# Editing a minibinder against a Rhodospirillaceae protein

The target is a calcium/calmodulin-dependent protein kinase II association-domain domain-containing protein from a Rhodospirillaceae bacterium.

Target sequence: MKAVEFAANWVGVVNKKSVTQILGLYSESATLLPTFSAVPAKGHNQIETYFRKLLSRDAVAVELDDGSVSVDDISANIRATYGTYTFLYSEQGVQKSFPARFTFVLDTDKLAPIIHHHSSLIPPSP

Starting binder: SDEILLFRVLYYILNNDDMSDEQKVKNMRKFVIKMFPNISEKDLDDFMSAFKEVIKEMEENDEKDPQEYFDEKIELIDKLWKILVEILKKQ

Backbone model:
């Protein structure tokens, strides 16, 4: 799989809403700086806790911004894949939209390629 | 957990551009036998048949933009994962 394709696959896996499948993409020692928490999640136990909370939200989904993805080749097996996606969920029957910037650091030699994931809200406007 | 490992291996093999379709089938069969040494011939054959159909489906859509085909691909992987999880429950 090409590094530029990874974010679309990640979005698809998250939208299946299986924490088990999501964890399958993160290495055992991965670090996540998640969109909706100020606290980094390190390792599967903390990443699991974050995603269970995220997925408990009403009508939660993620949409990749097509064409937003770029890749930097850091080394032979390390890629930095970055772009934008949008989190959606409902509060009190009203759908809310949360655009975010992401970076995945992928180790292409690992079965579970994510070694680092940073996701932050995009400021509303300049 | 074993369910996490099943998804990792499915995802890795199906998305590996360095494996031929024949290598994907061979490696997946080897993994399933190693993971489930007491698997019935029927369950193994049923899973491997489903796995080959997924490879064929993905090959037939190889010319599509991968970013536009990702939902269909993830659905196919999810179906295979669920079959392996049901086999796991029999153990």
């Amino acid at each position: 799989m090409k590094a530029v394709e990874f974010a679309a696959n990640w979005v698809g896996v998250v939208n299946k809403k299986s924490v088990t499948q999501i964890l399958g993409l993160y290495s055992e020692s991965a670090t996540l700086l998640p969109t909706f928490s100020a606290v980094p999640a390190k390792g599967h136990n903390q990443i699991e806790t974050y995603f269970r909370k995220l997925l408990s939200r009403d009508a939660v989904a993620v949409e990749l911004d097509d064409g937003s993805v770029s890749v930097d080749d850091i080394s032979a097996n390390i890629r930095a894949t970055y772009g934008t996606y949008t989190f959606l969920y409902s509060e009190q029957g009203v759908q809310k939209s949360f655009p975010a910037r992401f970076t995945f650091v992928l180790d292409t030699d690992k079965l579970a390629p994510i070694i680092h994931h940073h996701s932050s809200l995009i400021p509303p406007s300049p | 957990s074993d369910e996490i490992l099943l998804f990792r291996v499915l995802y890795y093999i199906l998305n590996n551009d360095d494996m031929s379709d024949e290598q994907k089938v061979k490696n997946m069969r080897k993994f399933v036998i190693k993971m489930f040494p007491n698997i019935s011939e029927k369950d193994l054959d049923d899973f491997m048949s489903a796995f080959k159909e997924v490879i064929k489906e993905m090959e037939e859509n190889d010319e599509k933009d991968p970013q536009e085909y990702f939902d269909e691909k993830i659905e196919l992987i999810d179906k295979l994962w669920k079959i392996l999880v049901e086999i796991l429950k029999k153990q």

The structures here are computed rather than measured, so every effect on binding should be read as a prediction.

## Round 1: R8Y

With R8Y, predicted affinity decreases sharply. Arginine 8, on the binder's first helix, lies against the target's G24 and A112, hydrogen-bonds to H44 and the backbone of Y26, and forms a salt bridge with E28. The tyrosine variant cannot be placed on the target with confidence. A rigid, neutral ring probably cannot replace a long, charged side chain that donates hydrogen bonds in several directions. The starting design stays.

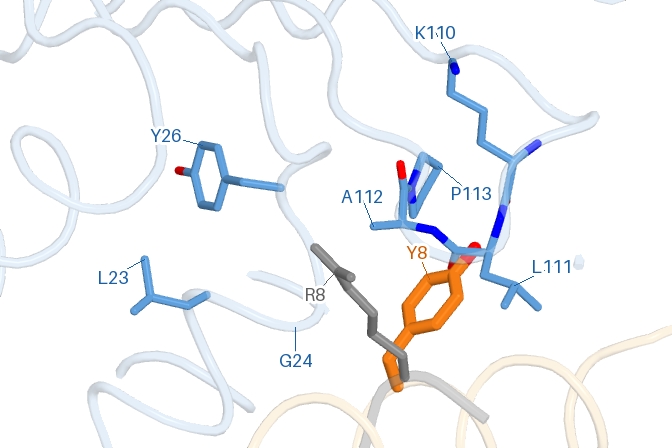
R8Y, laid onto the earlier pose near target G24, Y26 and A112, with the old side chain gray, the new one orange and target residues blue. The close-ups each come from a single predicted structure, whose polar contacts are dashed; the text counts only contacts that most of the models share.

## Round 2: I74L

I74L is predicted to bind more weakly and is dropped. On binder helix 4, isoleucine covers N9, G12, V13 and K16 along a target helix, whereas leucine reaches only G12 and V13. Binder F7, D17 and F70 also lose packing against the target. The two side chains are isomers, so shape is the likely cause: branching next to the backbone may suit this surface better than branching farther out.

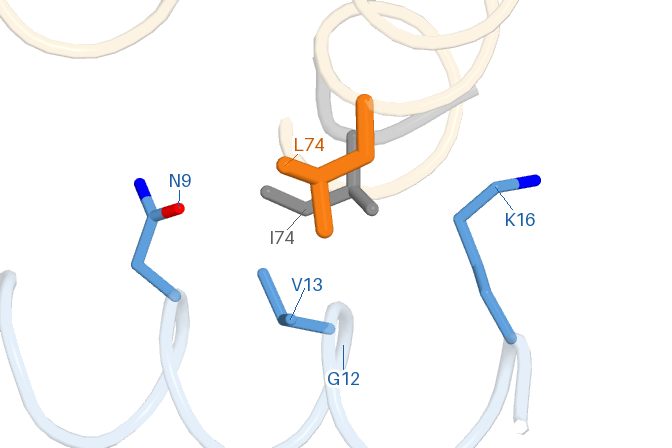
I74L beside target N9, G12, V13 and K16.

## Round 3: F7M and Y12R

Together, F7M and Y12R rank far worse, and neither is kept. In binder helix 1, F7 sits against the target's V13, Q21 and L25, while Y12 rests on target L111. The edits replace both rings with flexible chains and put a charge beside that leucine. No reliable binding arrangement emerges, and the damage cannot be assigned to either edit alone.

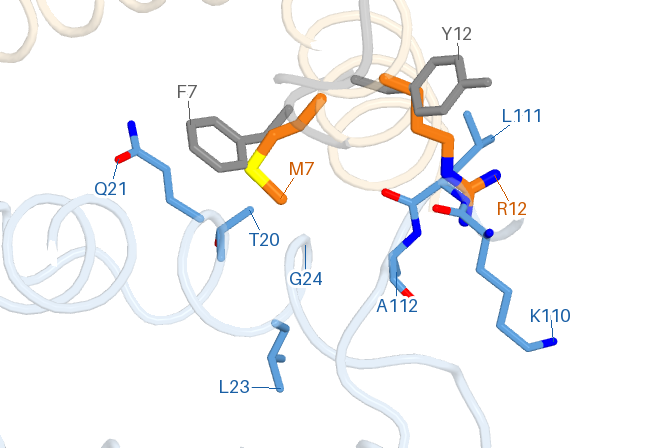
F7M and Y12R, laid onto the earlier pose near target Q21, G24 and L111.

## Round 4: N15L

Predicted affinity decreases with N15L. Binder N15, on helix 1, touches the target's M1 and shares a backbone-to-backbone hydrogen bond with it. Leucine preserves both interactions, and binder F70 even gains contact with target N9. The contacts therefore do not explain the decline. Asparagine stays.

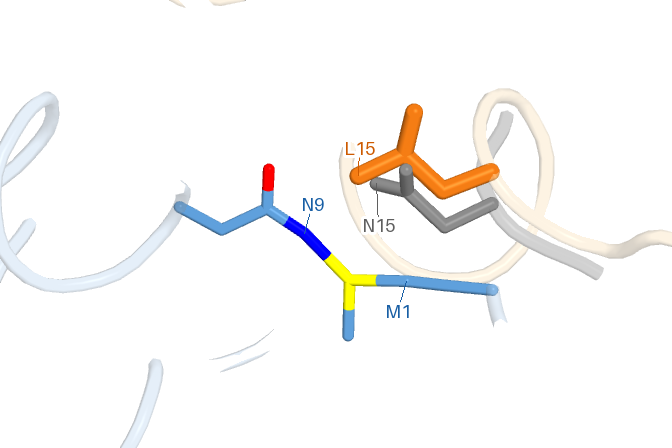
N15L beside target M1 and N9.

## Round 5: W81Q

W81Q is predicted to be severely damaging. The tryptophan on binder helix 4 lays its broad ring against the target's T20 and Q21, and with glutamine the pose becomes uncertain. Glutamine can make hydrogen bonds, but it probably lacks the rigid, flat surface that holds this part of the interface. The edit is discarded.

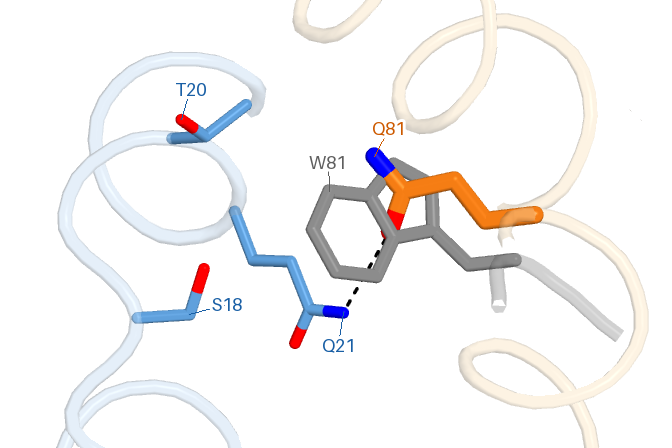
W81Q beside target S18, T20 and Q21.

## Round 6: W81Y

W81Y ranks far worse than the starting design and is set aside. Tyrosine keeps contact with target Q21 but loses T20. On helix 1, binder I4 also leaves T20, and R8 loses target G24 and its hydrogen bond to the Y26 backbone. New contacts from binder R8 to target L111 and binder F70 to target E5 do not compensate. Aromatic character alone seems insufficient here, and the scattered changes suggest that the binder shifts.

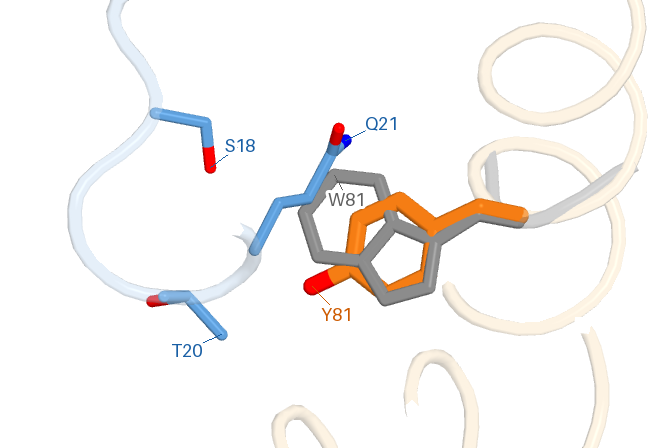
W81Y beside target S18, T20 and Q21.

## Round 7: F70Y

With F70Y, predicted affinity increases. The phenylalanine on binder helix 4 lies over the target's A8 and G12, whose small size lets a ring come close to the helix. Tyrosine keeps that footing and extends it to target V11. The gain plausibly comes from this wider coverage, since no new hydrogen bond appears. This variant becomes the best design so far.

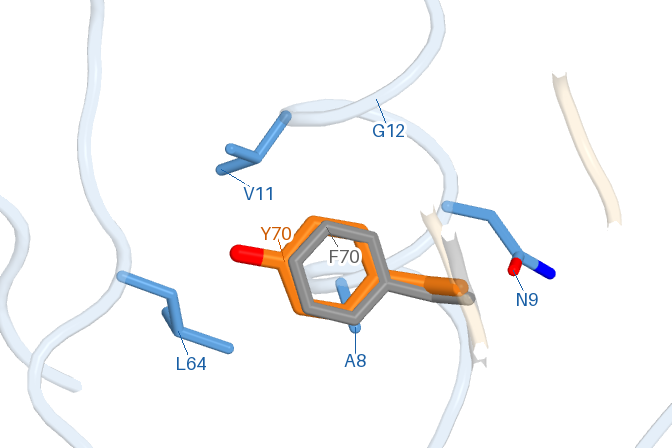
F70Y beside target A8, N9, V11, G12 and L64.

## Round 8: E75Q and W81L

The combination of E75Q and W81L is predicted to bind far more weakly than the best design so far. Binder E75 forms a salt bridge with target K16, which neutral glutamine cannot make, and leucine removes the ring that covers target T20 and Q21. The variant has no dependable pose. Earlier losses at position 81 make W81L a suspect, but the cost of E75Q is not separated out. Both edits are dropped.

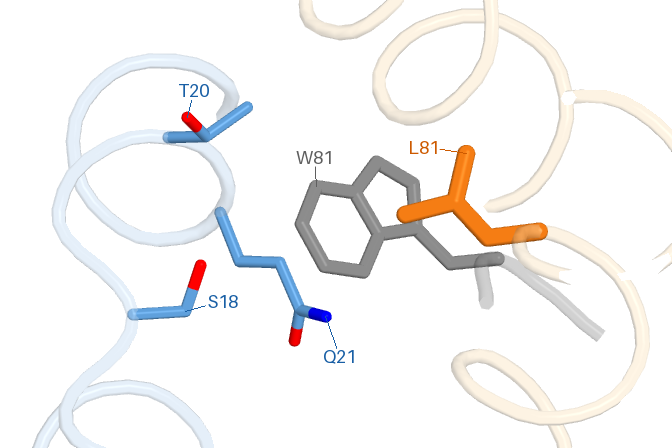
W81L beside target S18, T20 and Q21.

## Round 9: F7T and Y70V

Predicted affinity decreases greatly when F7T and Y70V are made together. Of the target's V13, Q21 and L25, threonine 7 retains only Q21. Valine 70 gives up target A8, V11 and G12 and touches N9 instead. Binder I4 also loses target T20, and binder Y11 loses its packing and hydrogen bond with target N9. Shrinking a ring on each binding helix probably removes too much shared surface, though neither edit is isolated. Both rings stay.

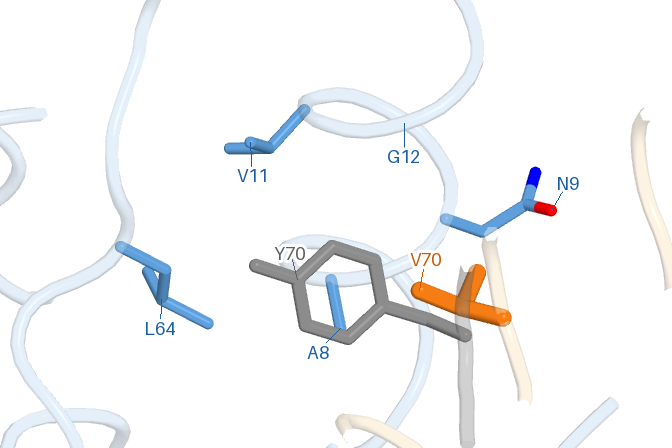
Y70V beside target A8, N9, V11, G12 and L64.

## Round 10: R8N

R8N is predicted to be highly damaging and is not kept. In the best design so far, R8 hydrogen-bonds to the target backbone at G24 and Y26, rests against G24, L111 and A112, and pairs with E28. With asparagine, the binder's placement is unreliable. Polarity alone seems inadequate, presumably because the short amide has neither arginine's reach nor its charge.

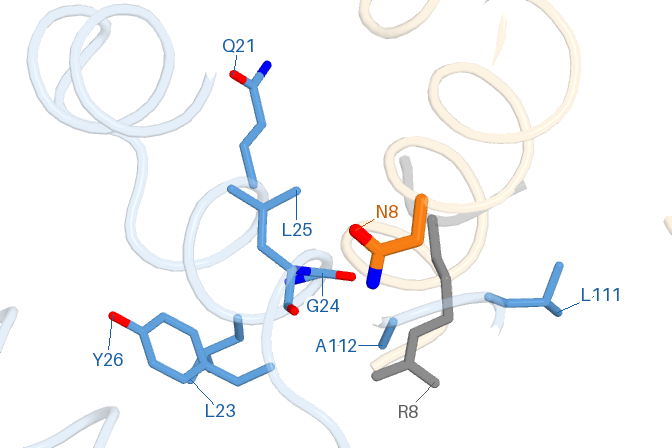
R8N, laid onto the earlier pose near target G24, Y26, L111 and A112.

## Round 11: Y12H

Y12H is predicted to be tolerated, ranking about level with the best design so far. Histidine rests on the target's loop residue L111 just as tyrosine does, although binder N15 loses its packing against target M1. A smaller, more polar ring appears sufficient at this position. With no clear gain, tyrosine is retained.

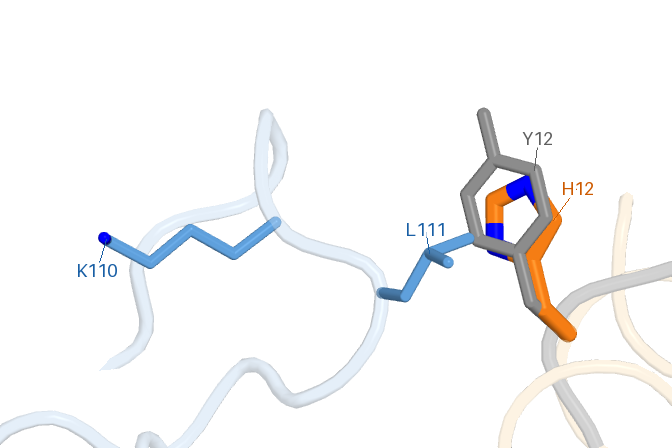
Y12H beside target K110 and L111.

## Round 12: E3R

E3R ranks far worse and is discarded. Glutamate 3, near the start of binder helix 1, only grazes target T20, yet the arginine variant cannot be positioned with confidence. So faint a contact does not explain the loss. One possibility is that reversing the charge is unfavorable near a helix's amino terminus, where acidic residues are often stabilizing.

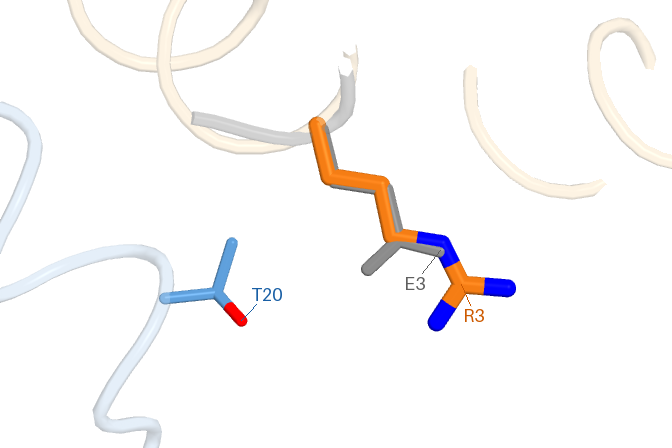
E3R, laid onto the earlier pose near target T20.

## Round 13: E68K

The E68K variant is predicted to bind more tightly. Neither glutamate nor lysine at this position on binder helix 4 makes a lasting contact with the target. Its neighbor Q67, however, now lies against target A8 and V11 and hydrogen-bonds to the A8 backbone. Meanwhile binder P66 leaves target E5, and binder K73 and I74 lose their interactions with target N9. The benefit seems indirect, perhaps through overall charge or a reseating of the helix. E68K joins F70Y in the best design so far.

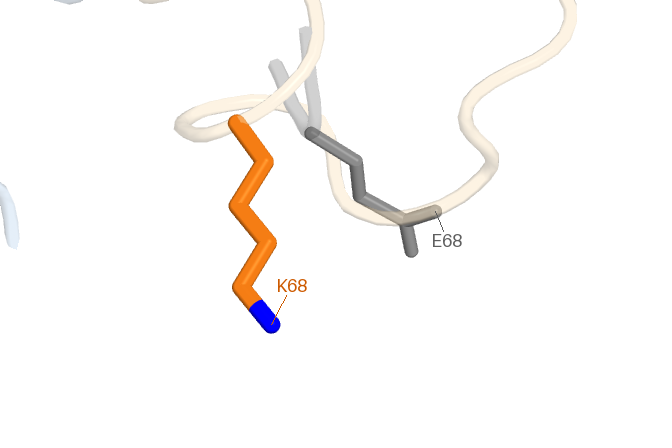
E68K, with the old binder laid onto the new pose and no target residue close enough to be drawn.

## Round 14: N15L and D78N

Pairing N15L with D78N is predicted to be strongly damaging. Leucine 15 again preserves the contacts with target M1. On helix 4, asparagine 78 still touches target K16 and hydrogen-bonds to Q21, but aspartate's salt bridge with K16 is gone. Binder R8 also loses its bond to the target's G24 backbone. The missing charge is a plausible contributor, although N15L was already unfavorable alone. Neither edit is carried forward.

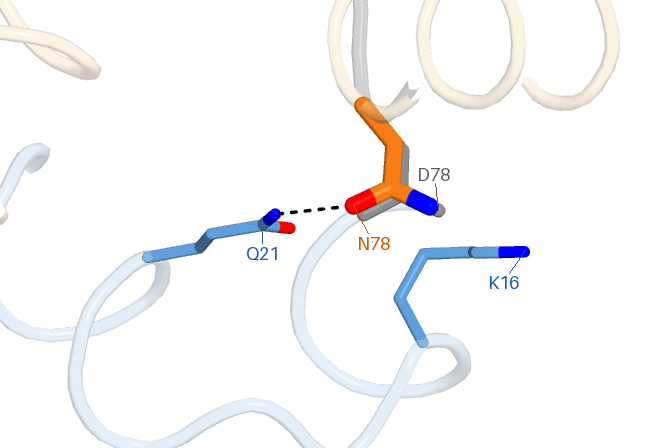
D78N beside target K16 and Q21.

## Round 15: F7Y

Predicted affinity is essentially unchanged by F7Y. Phenylalanine here touches target V13 and Q21, while tyrosine keeps only Q21. Binder I74 regains target N9 as binder Y11 loses it, and R8 loses its bond to the target's G24 backbone. The added hydroxyl finds no hydrogen-bond partner on the target, and the rearrangements appear to cost little. Phenylalanine stays.

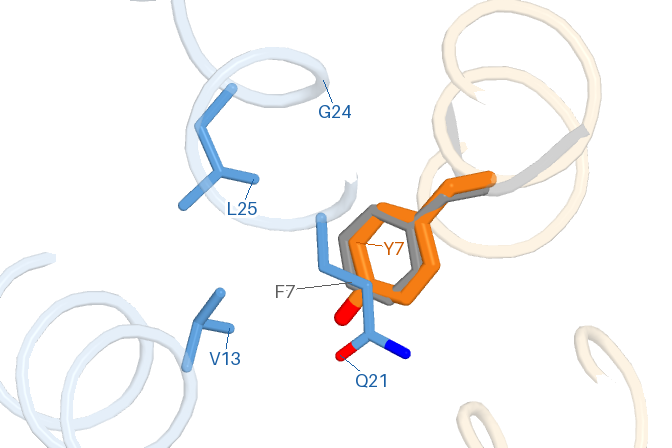
F7Y beside target V13, Q21, G24 and L25.

## Round 16: R8H

With R8H, the binder is predicted to bind much more weakly. Histidine still lies against target G24 and A112 and hydrogen-bonds to the G24 backbone, but it loses the Y26 backbone bond and the E28 salt bridge. Along with the tyrosine and asparagine results, this suggests that the site needs the length and positive charge of arginine, which is kept.

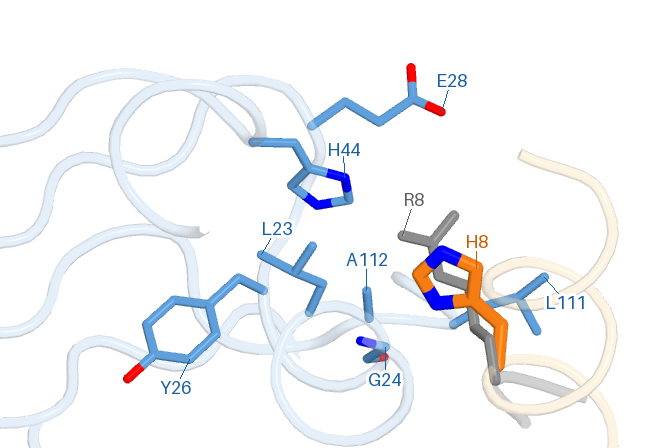
R8H beside target G24, Y26, E28, H44 and A112.

## Round 17: F7S and I74T

F7S with I74T ranks about the same as the best design so far and is not adopted. Serine 7 keeps target Q21 but loses V13. Threonine 74 gives up target K16, retains G12 and V13, and adds a hydrogen bond to the G12 backbone. Binder Y11 trades target M1, N9 and L25 for V13 and a hydrogen bond to Q21, while binder Y70 gains target M1. These adjustments may offset the missing ring, so position 7 need not be aromatic in every setting.

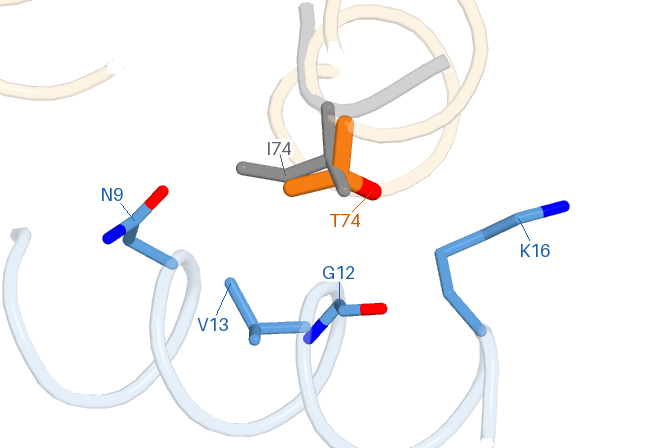
I74T beside target N9, G12, V13 and K16.

## Round 18: Y11N and I74V

Together, Y11N and I74V are predicted to be advantageous. Tyrosine 11, on binder helix 1, covers target M1, N9 and L25, whereas asparagine only brushes N9 and L25. Valine 74 keeps isoleucine's contacts with target G12, V13 and K16. Binder Y70 gains target M1, and R8 loses its bond to the target's G24 backbone. The smaller side chains may let the helices settle more comfortably, but the contacts give no clear explanation and neither edit can take the credit alone. Both enter the best design so far.

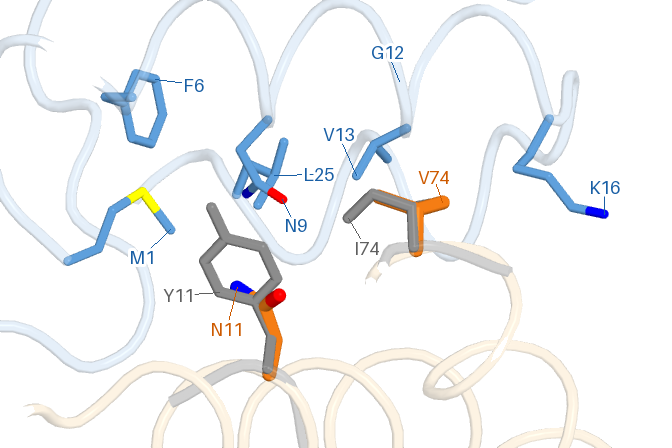
I74V and Y11N beside target M1, N9, G12, V13, K16 and L25.

## Round 19: V54A and W81H

V54A and W81H together leave predicted affinity about where it was. Position 54, on binder helix 3, has no consistent target contact with either side chain. Histidine 81 exchanges tryptophan's packing against target T20 and Q21 for a hydrogen bond to Q21. Binder E75 loses its packing against target K16, while binder K82 no longer sits close to that like charge. A compact ring with a hydrogen bond may be able to stand in for tryptophan, at least alongside V54A in this design. Neither edit is kept.

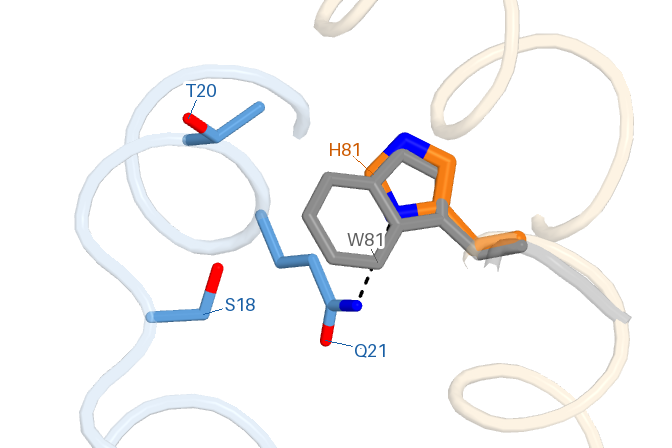
W81H beside target S18, T20 and Q21.

## The final design

The best design overall comes from round 18. It carries Y11N, E68K, F70Y and I74V, ranks far better than the start, and has a confidently predicted interface.

Final binder: SDEILLFRVLNYILNNDDMSDEQKVKNMRKFVIKMFPNISEKDLDDFMSAFKEVIKEMEENDEKDPQKYYDEKVELIDKLWKILVEILKKQ

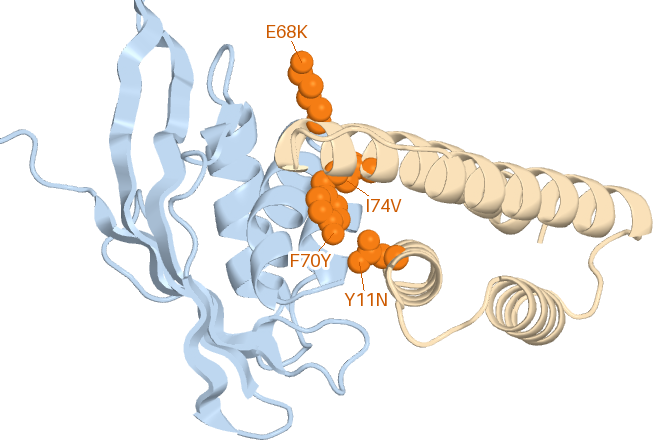
The whole final complex, with the target pale blue, the binder pale orange and the side chains that differ from the start shown as orange spheres.

## What this target wants from a binder

The predictions favor a binder that holds the target with helices 1 and 4. On helix 1, the clearest preference is arginine at position 8, which in the final model pairs with target E28 and rests on L111 and A112. Tyrosine, asparagine and histidine all rank far worse there. Binder I4 supplies nonpolar contact with target T20 and L23, and binder N15 and D17 hydrogen-bond to the backbone of target M1. Position 7 is more permissive, accepting tyrosine, or serine alongside I74T. Position 12 takes tyrosine or histidine against target L111, and position 11 can do without a large ring when paired with I74V.

On helix 4, the predictions favor tyrosine at position 70, which finally lies across target M1, E5, A8 and N9 and hydrogen-bonds to E5. Nearby, binder Q67 engages target A8 and V11, and lysine is preferred to glutamate at position 68 despite making no direct contact. Position 74 appears to suit a side chain branched next to the backbone, facing target G12 and V13. Acidic residues at 75 and 78 complement target K16, though their removal was tested only alongside other edits. Tryptophan is the best-supported choice at 81, against target T20 and Q21, with histidine a possible alternative.

The predictions argue against replacing R8, against leucine at 15 or 74, against glutamine or tyrosine at 81, against arginine at 3, and against shrinking the rings at 7 and 70 together.